# Minibinder interface review: a PepSY-like target from Bacteroidota

The target was a beta-lactamase-inhibitor-like PepSY-like domain-containing protein from Bacteroidota.

Target sequence: MKKVFVAILISLFTLVSYSQEFDPRLEKHFGKDKLLYWQKNYPDSLGYYEFVIDNAFLIMDEKIVSARLGDEKVKEIEIPNFEDILCNHQLMDIFSLGIQIDPNRYQYIKIKDEPYYLYIKPGDYLWNKYQAGKNN

Starting binder: SIEEIKKQVEKTKSQIADAVKNAGDKEELISELFELMQKLMTLDLKDPAQAAEAEALMAQIKEQIAAIDQ

Computed backbone of the complex, before any changes:
């Protein structure tokens, strides 16, 4: 009885430890199976995208960005519920917006009908920042 | 913390001088300055003295951006 009870508890603990909750934005975009695969085999890929989803973008005031861009035309997107995102940047899901991170170039994206731009950091920069923060 | 941002603003001032002198990567400095501006805008500063300091730091960051773009 005690050995069977301990075995059941160990099995339950193992199942709870194996149950993984991922960032819902990452699960939506990559799927749970891919995130589990990275967690086991390529943990830096998981860690990188966990970093990227929150750190790849800045929301910048239009006046500041316009001074740098002048008359240069840039991509424009709609962001539903932008007021909520402005109050809580963790609601931003750049992958669901179809934003692609360039490995080498910073990007400006105009937010339609809002006095803001997205400023998107390059993939190489984000990778280097992830690696630097991982060692802390 | 506004004190940590203040230290980073001083660091970027020195880095701008080096980047201009040595043809360093100016866009990375712009990225860092933009990040500091967003941090300042999201601080919940109820103390008027701290709010005035944050606005002064915003002005300094804008001057640094202009210096990079010259």
């Amino acid at each position: 009885m005690k050995k069977v009870f301990v075995a059941i508890l160990i099995s339950l603990f193992t199942l709870v430890s194996y149950s993984q909750e991922f960032d819902p934005r990452l699960e939506k975009h990559f799927g749970k199976d891919k995130l589990l695969y990275w967690q086991k085999n390529y943990p830096d890929s998981l860690g990188y995208y966990e970093f990227v989803i929150d750190n790849a973008f800045l929301i910048m005031d239009e006046k500041i960005v316009s001074a740098r861009l002048g008359d240069e035309k840039v991509k424009e997107i709609e962001i539903p519920n932008f007021e909520d995102i402005l109050c809580n940047h963790q609601l931003m899901d750049i992958f669901s917006l179809g934003i692609q991170i360039d490995p080498n170039r910073y990007q400006y994206i105009k937010i339609k009908d809002e006095p803001y731009y997205l400023y998107i950091k390059p993939g190489d920069y984000l990778w280097n920042k992830y690696q630097a923060g991982k060692n802390n | 913390s506004i004190e940590e941002i203040k230290k980073q603003v001083e660091k970027t001032k020195s880095q701008i001088a080096d980047a201009v002198k040595n043809a360093g990567d100016k866009e990375e400095l712009i990225s860092e300055l933009f990040e500091l501006m967003q941090k300042l805008m999201t601080l919940d500063l109820k103390d008027p003295a701290q709010a005035a300091e944050a606005e002064a730091l915003m002005a300094q960051i804008k001057e640094q951006i202009a210096a990079i773009d010259q």

All structures and outcomes described here were predicted by computation, and none was checked by experiment.

## Helices 1 and 3

Trial 1 made the binder edits I2L and A49E, which were predicted to be neutral, so the starting binder remained the parent sequence. Neither position, in helix 1 and helix 3 respectively, held a consistent contact with the target before or after.

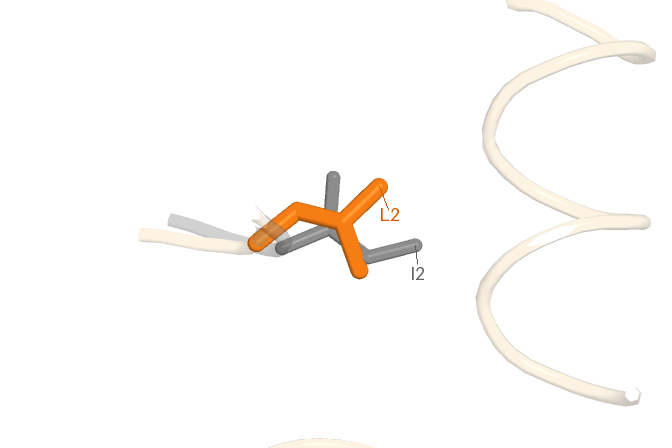
I2L, with no target residue near enough to draw; close-ups show the old side chain in gray, the new one in orange and any target residues in blue. The close-ups each come from a single predicted structure, whose polar contacts are dashed; a bond that most other predictions lack is treated as absent in the text.

In trial 2, I65Q in helix 3 improved the modelled interface and was carried forward. The isoleucine had rested against target R68, whereas the glutamine made no lasting contact, and binder D69 also lost its salt bridge to R68. In exchange, helix 1 engaged: binder K13 formed a salt bridge with target D61, and binder I16 and A17 settled against target I64. The benefit probably came from this shift of contacts from helix 3 to helix 1.

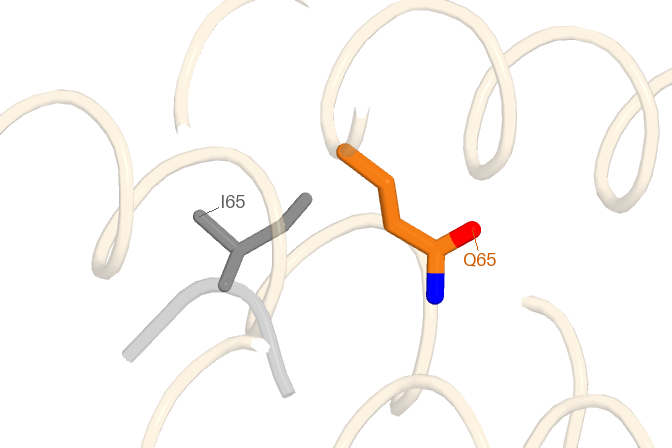
I65Q, with the old binder laid onto the new pose and no target residue close enough to show.

## Polar contacts and the periphery

Trial 3 combined S14N in helix 1 with S31N in helix 2; it was predicted to bind better and became the parent sequence. S14 had lacked a regular partner, while N14 hydrogen-bonded to target K63. N31 kept the serine's packing against target Y106 and Y119 and added a hydrogen bond to target Y125. Binder M37 also gained contact with target M60. The longer amides plausibly reached partners that serine could not, although neither edit was tested alone.

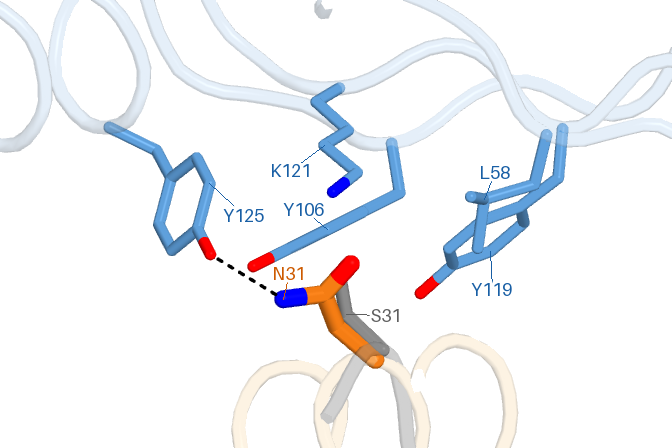
S31N among target L58, Y106, Y119, K121 and Y125.

T12V, in trial 4, left the modelled interface about as good as before and was not kept. Neither side chain at this helix 1 position engaged the target, and the loss of contact between binder A17 and target I64 carried no evident cost.

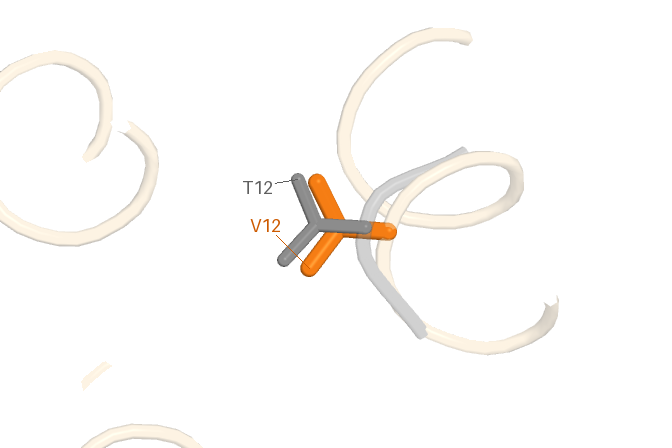
T12V, with no target residue within drawing range.

Trial 5 introduced T42Q in helix 2 and was level with the parent sequence by the score, so it was set aside. Unlike the threonine, the glutamine reached target H89, lying against it and forming a hydrogen bond. A polar contact at the periphery may do little more than replace bonds to water.

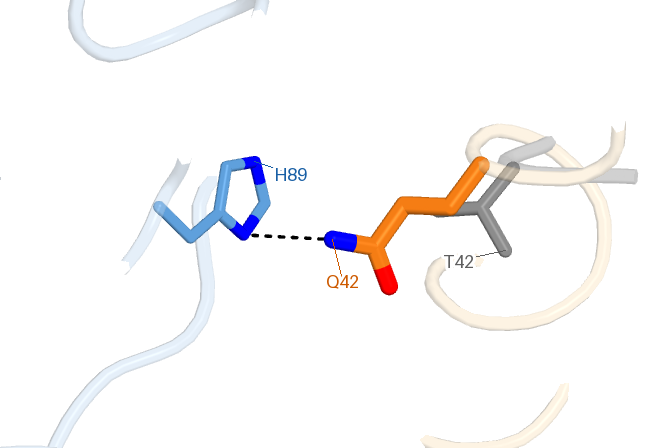
T42Q beside target H89.

## The loop and the surroundings of target R68

With G24E in the loop and E27W in helix 2, the modelled interface deteriorated sharply in trial 6, and both edits were dropped. Target R68 had been held by a backbone hydrogen bond from G24 and a salt bridge from E27, which also touched target Y106. In the shifted pose, E24 only grazed R68, and W27 lay against target I64 and R68. Binder V20 lost its hold on R68, and binder A17 left I64. Stripping the arginine of its polar partners was a likely cause, but the share of each edit was unresolved.

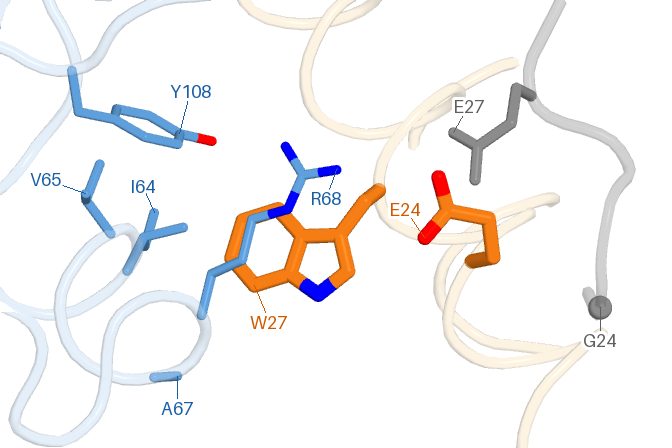
E27W and G24E near target I64, A67, R68 and Y108, with the old binder laid onto the new pose.

Trial 7 paired A23R in the loop with Q38V in helix 2, was predicted to be strongly deleterious, and was discarded. A23 had only brushed target R68, while Q38 had packed against target L58 and H89 and hydrogen-bonded to the backbone of target I59. The variant could not be placed reliably, so its contacts were unknown. A valine side chain cannot make that hydrogen bond, and a new arginine might repel R68; either could have mattered.

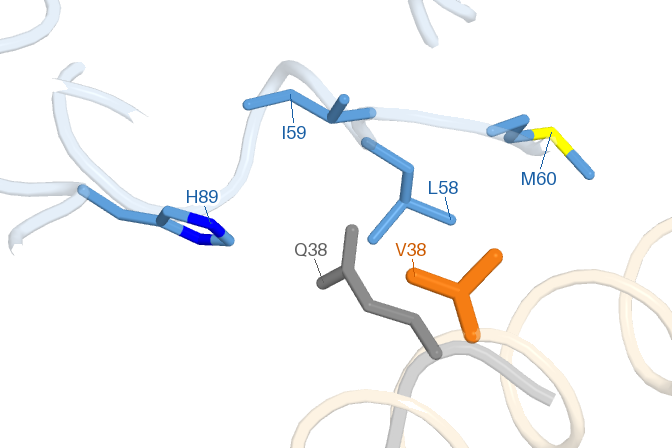
Q38V with target L58, I59, M60 and H89.

Trial 8 made the reversion Q65I and was far inferior by the score, so glutamine stayed. I65 again leaned on target R68, and the salt bridge from binder D69 returned. Binder F34 also reached R68, and binder N31 bonded to target K121. However, binder K13 lost target D61 and binder I16 lost target I64. This mirrored trial 2 and suggested that the helix 1 contacts were worth more than those of helix 3.

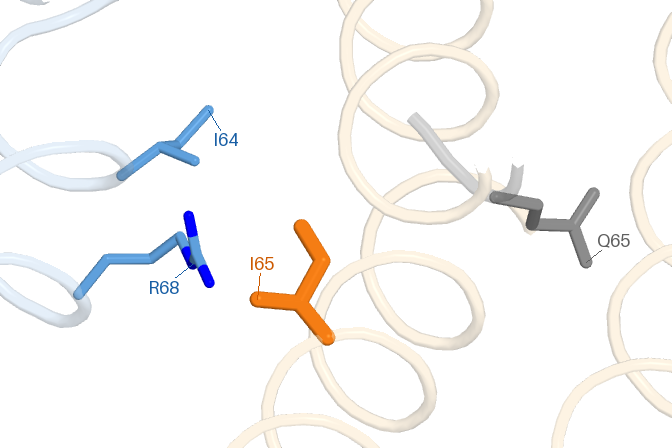
Q65I with target I64 and R68, the old binder superposed on the new pose.

## Helix 1 beside target I64

In trial 9, Q15E and I16V were together predicted to be beneficial, and both entered the parent sequence. Position 15 had no persistent target contact in either form, and V16 sat against target I64 as the isoleucine had. Binder N31 gained a hydrogen bond to target K121, while binder M37 lost contact with target M60. These small differences did not clearly explain the gain or assign it to one edit.

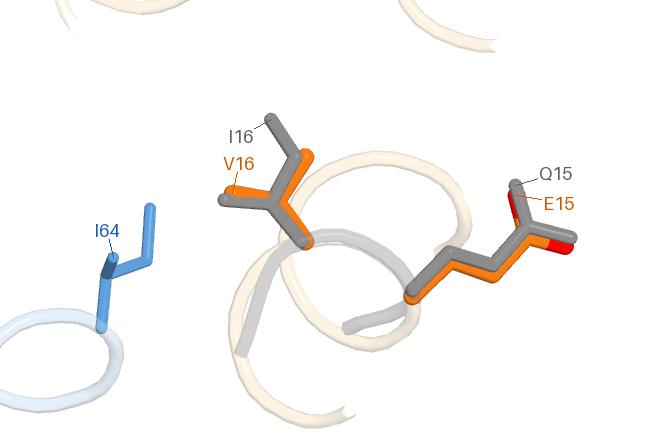
I16V and Q15E, shown with target I64.

## Helix 2 and positions on either side

Trial 10, N14Y in helix 1 with E28L in helix 2, was predicted to bind much worse and was not retained. N14 had hydrogen-bonded to target K63, and E28 had made only glancing contact with target Y106. No dependable pose emerged for the variant. Losing the asparagine's bond or losing the negative charge could each have contributed.

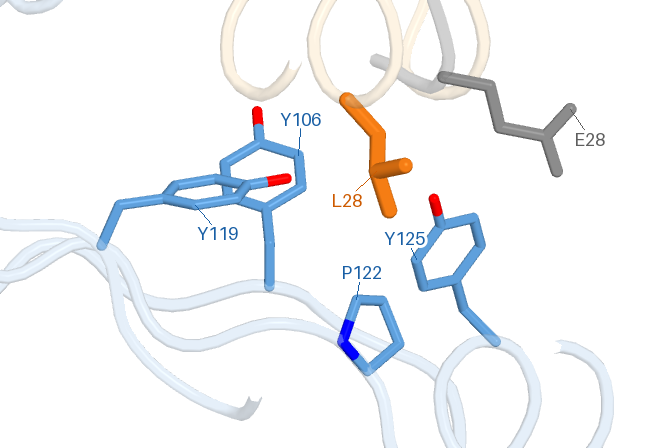
E28L near target Y106, Y119, P122 and Y125.

The helix 2 edits of trial 11, I30M and F34W, caused a large deterioration of the modelled interface and were rejected. I30 had lain along target R68, and F34 had sat among target M60, I64, Y108 and Y119. The new binding geometry was uncertain. Tryptophan may have been too bulky for that hydrophobic patch, or the flexible methionine a poorer support for R68.

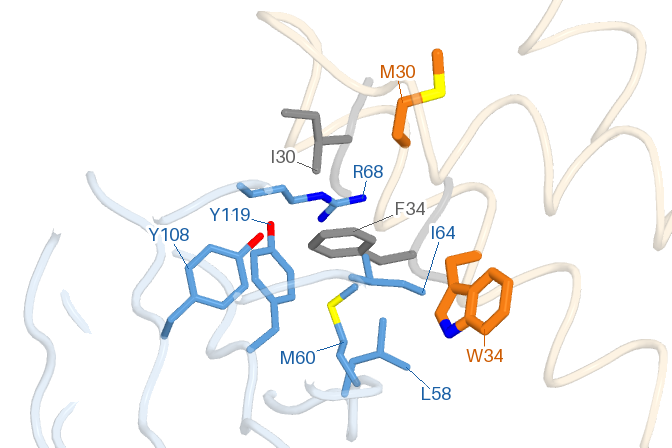
F34W and I30M with target L58, M60, I64, R68, Y108 and Y119.

Trial 12 tested E28K alone, which was predicted to be highly deleterious and was left behind. The glutamate had scarcely met target Y106, yet with lysine the binder had no trustworthy placement, so direct contacts did not account for the result. The charge reversal may have been unfavorable near a target surface bearing R68 and K121. That reading would also fit trial 10, which removed the same acid.

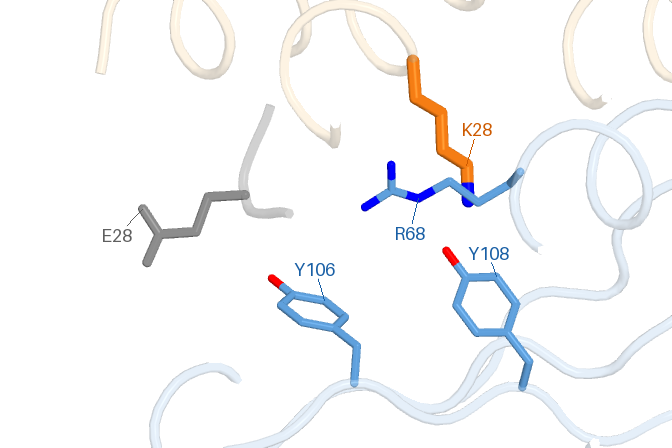
E28K laid onto the earlier design's pose, with target R68, Y106 and Y108.

N31M and Q38L, in trial 13, proved greatly inferior by the score and were not adopted. M31 still packed against target Y106, Y119 and K121, and now Y125 too, while L38 remained against target L58 and H89. Binder V20 even gained contact with target I64. What disappeared were the hydrogen bonds from position 31 to target K121 and Y125, and from position 38 to the target I59 backbone. Hydrophobic packing apparently could not substitute at one or both sites, perhaps because it covered polar groups without satisfying them.

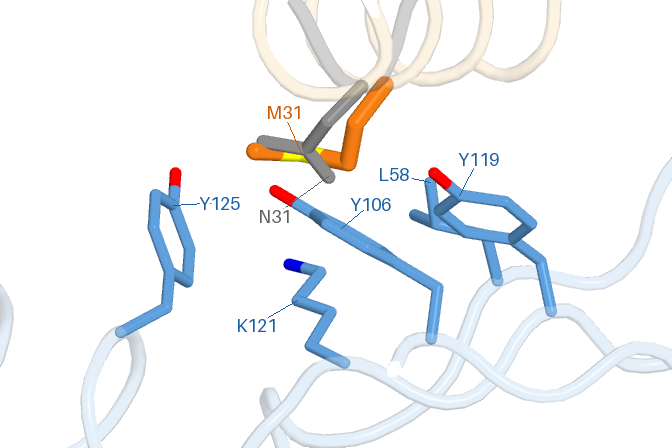
N31M surrounded by target L58, Y106, Y119, K121 and Y125.

Trial 14 introduced D25W in the loop and Q38W in helix 2, and predicted binding was far worse, leaving the parent sequence unchanged. D25 had been at the fringe of target R68, and Q38 had bonded to the target backbone beside target L58 and H89. With no reliable pose to inspect, crowding, the lost acid and the lost amide all remained possible explanations.

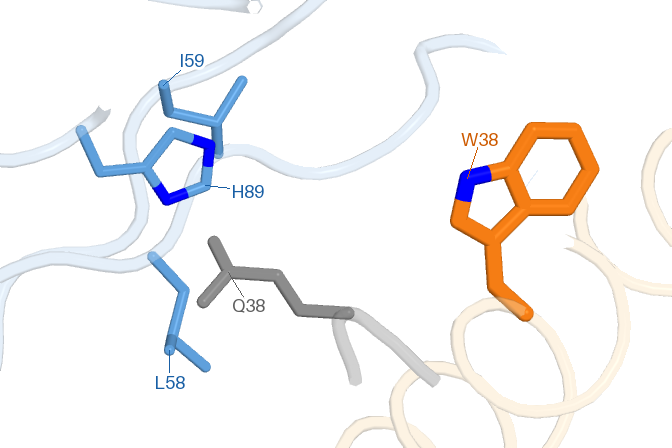
Q38W laid onto the earlier design's pose, with target L58, I59 and H89.

In trial 15, E55I in helix 3 was predicted to be neutral and was not carried forward. Neither residue had a stable target contact. This acid, at least, appeared dispensable to the modelled interface.

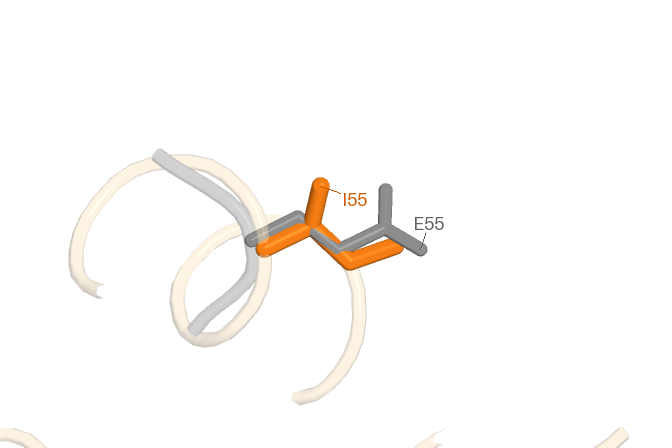
E55I, with no target residue near enough to appear.

Trial 16 combined E27Y with F34W and was discarded after the modelled interface deteriorated severely. E27 had formed a salt bridge with target R68, touched target Y106 and hydrogen-bonded to target Y108, while F34 had occupied the patch around target M60 and I64. The variant's position on the target was unresolved. Each edit echoed an earlier loss, an aromatic replacing the acid in trial 6 and the larger ring in trial 11, but neither was isolated.

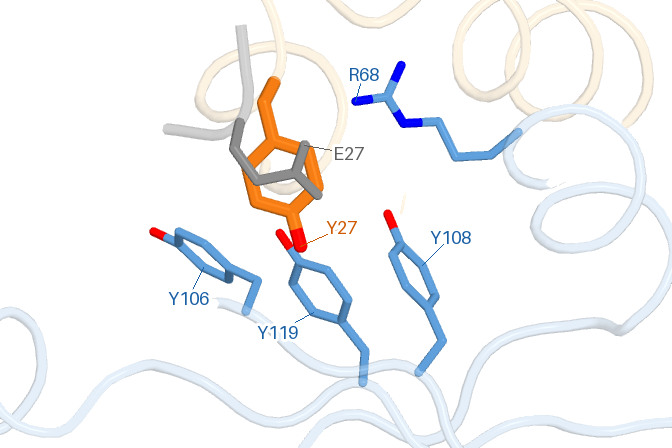
E27Y laid onto the earlier design's pose, with target R68, Y106, Y108 and Y119.

F34M and M37N, the helix 2 edits of trial 17, were predicted to be strongly deleterious and were dropped. Both original residues had covered target I64, with F34 also meeting target M60, Y108 and Y119. No new contacts could be assigned with confidence. Removing the ring while placing a polar amide one turn away probably left this hydrophobic surface poorly matched.

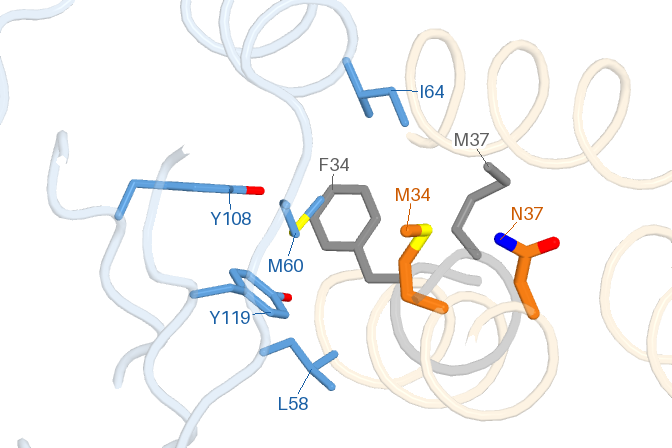
F34M and M37N facing target L58, M60, I64, Y108 and Y119.

## The loop and its adjoining helices

Trial 18 made G24Q in the loop and N31Y in helix 2; it was far inferior by the score and was not kept. Y31 preserved the asparagine's contacts, including hydrogen bonds to target K121 and Y125, and added packing on Y125. However, binder E35 lost its packing against K121 and its hydrogen bond to Y125. Q24 lost the glycine's backbone bond to target R68, although binder A23 gained one. The tyrosine may have displaced E35, or the loop may have needed glycine's backbone freedom.

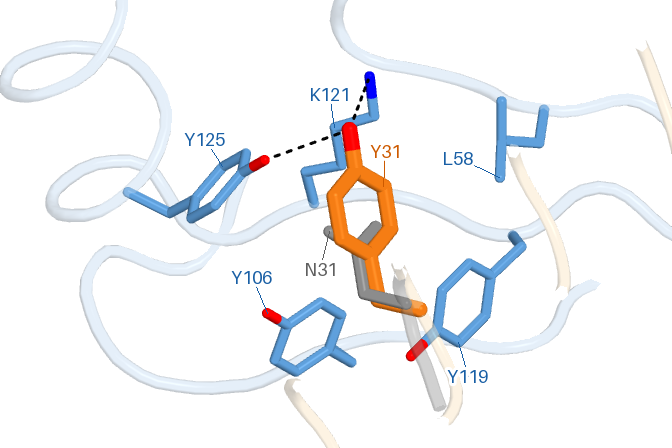
N31Y with target L58, Y106, Y119, K121 and Y125.

In trial 19, V20G and K21M in helix 1 gave a variant predicted to bind much worse, and the parent sequence stood. V20 had held target R68 through packing and a backbone hydrogen bond, and K21 had rested on target A67; neither replacement kept a consistent contact. The pose moved, costing binder K13 its packing on target D61 and I64, and binder G24 its bond to R68. New contacts from binder A17 to target K63, and from binder E27 and N31 to R68, did not compensate. Glycine may have loosened the helix end, though K21M could also have contributed.

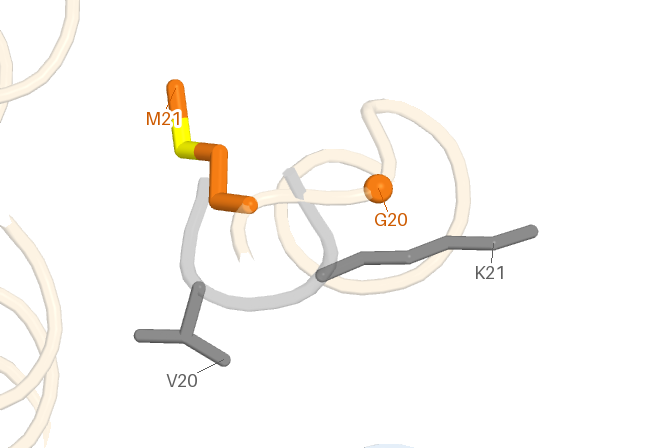
V20G and K21M, with the old binder laid onto the new pose and no target residue close enough to draw.

## The whole interface

The best design was the one from trial 9, carrying S14N, Q15E, I16V, S31N and I65Q. It was far superior to the starting binder by the score, and its interface was predicted with confidence.

Final binder: SIEEIKKQVEKTKNEVADAVKNAGDKEELINELFELMQKLMTLDLKDPAQAAEAEALMAQIKEQQAAIDQ

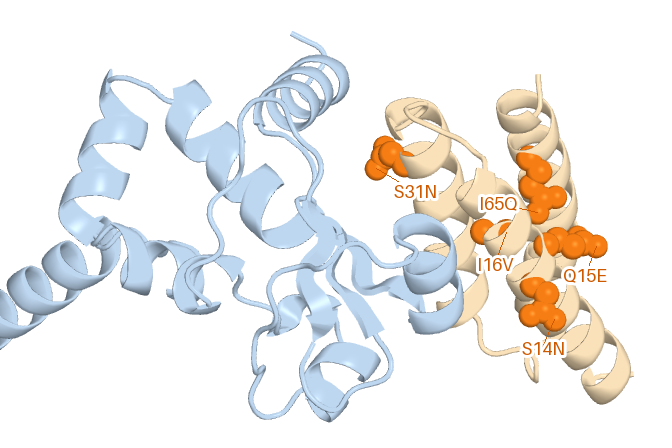
The final complex, with the target in pale blue, the binder in pale orange and side chains that differ from the start as orange spheres.

On binder helix 2, the predictions favored a hydrophobic center bordered by polar side chains. F34 covered target M60, I64, Y108 and Y119, with binder M37 beside it on I64. Amides suited binder positions 31 and 38, the first bonding to target K121 and Y125 and the second to the target I59 backbone. Acids at binder positions 27 and 35 paired with target R68 and K121 respectively. Target R68 was further enclosed by the aliphatic side chains of binder V20 and I30 and the backbone of binder V20 and G24.

The predictions also favored engaging helix 1, with binder K13 against target D61, binder N14 at target K63, small nonpolar residues at binder positions 16 and 17 over target I64, and binder K21 on target A67. Glutamine at binder position 65 appeared to support this arrangement without a lasting contact of its own.

The clearest things to avoid, each shown by a single edit, were isoleucine at binder position 65 and lysine at 28. Paired edits argued, less specifically, against aromatics at binder position 27, methionine or tyrosine at 31, and replacing binder V20, G24, F34 or Q38. Extra packing was not predicted to repay the loss of the hydrogen bonds and salt bridges around the hydrophobic center.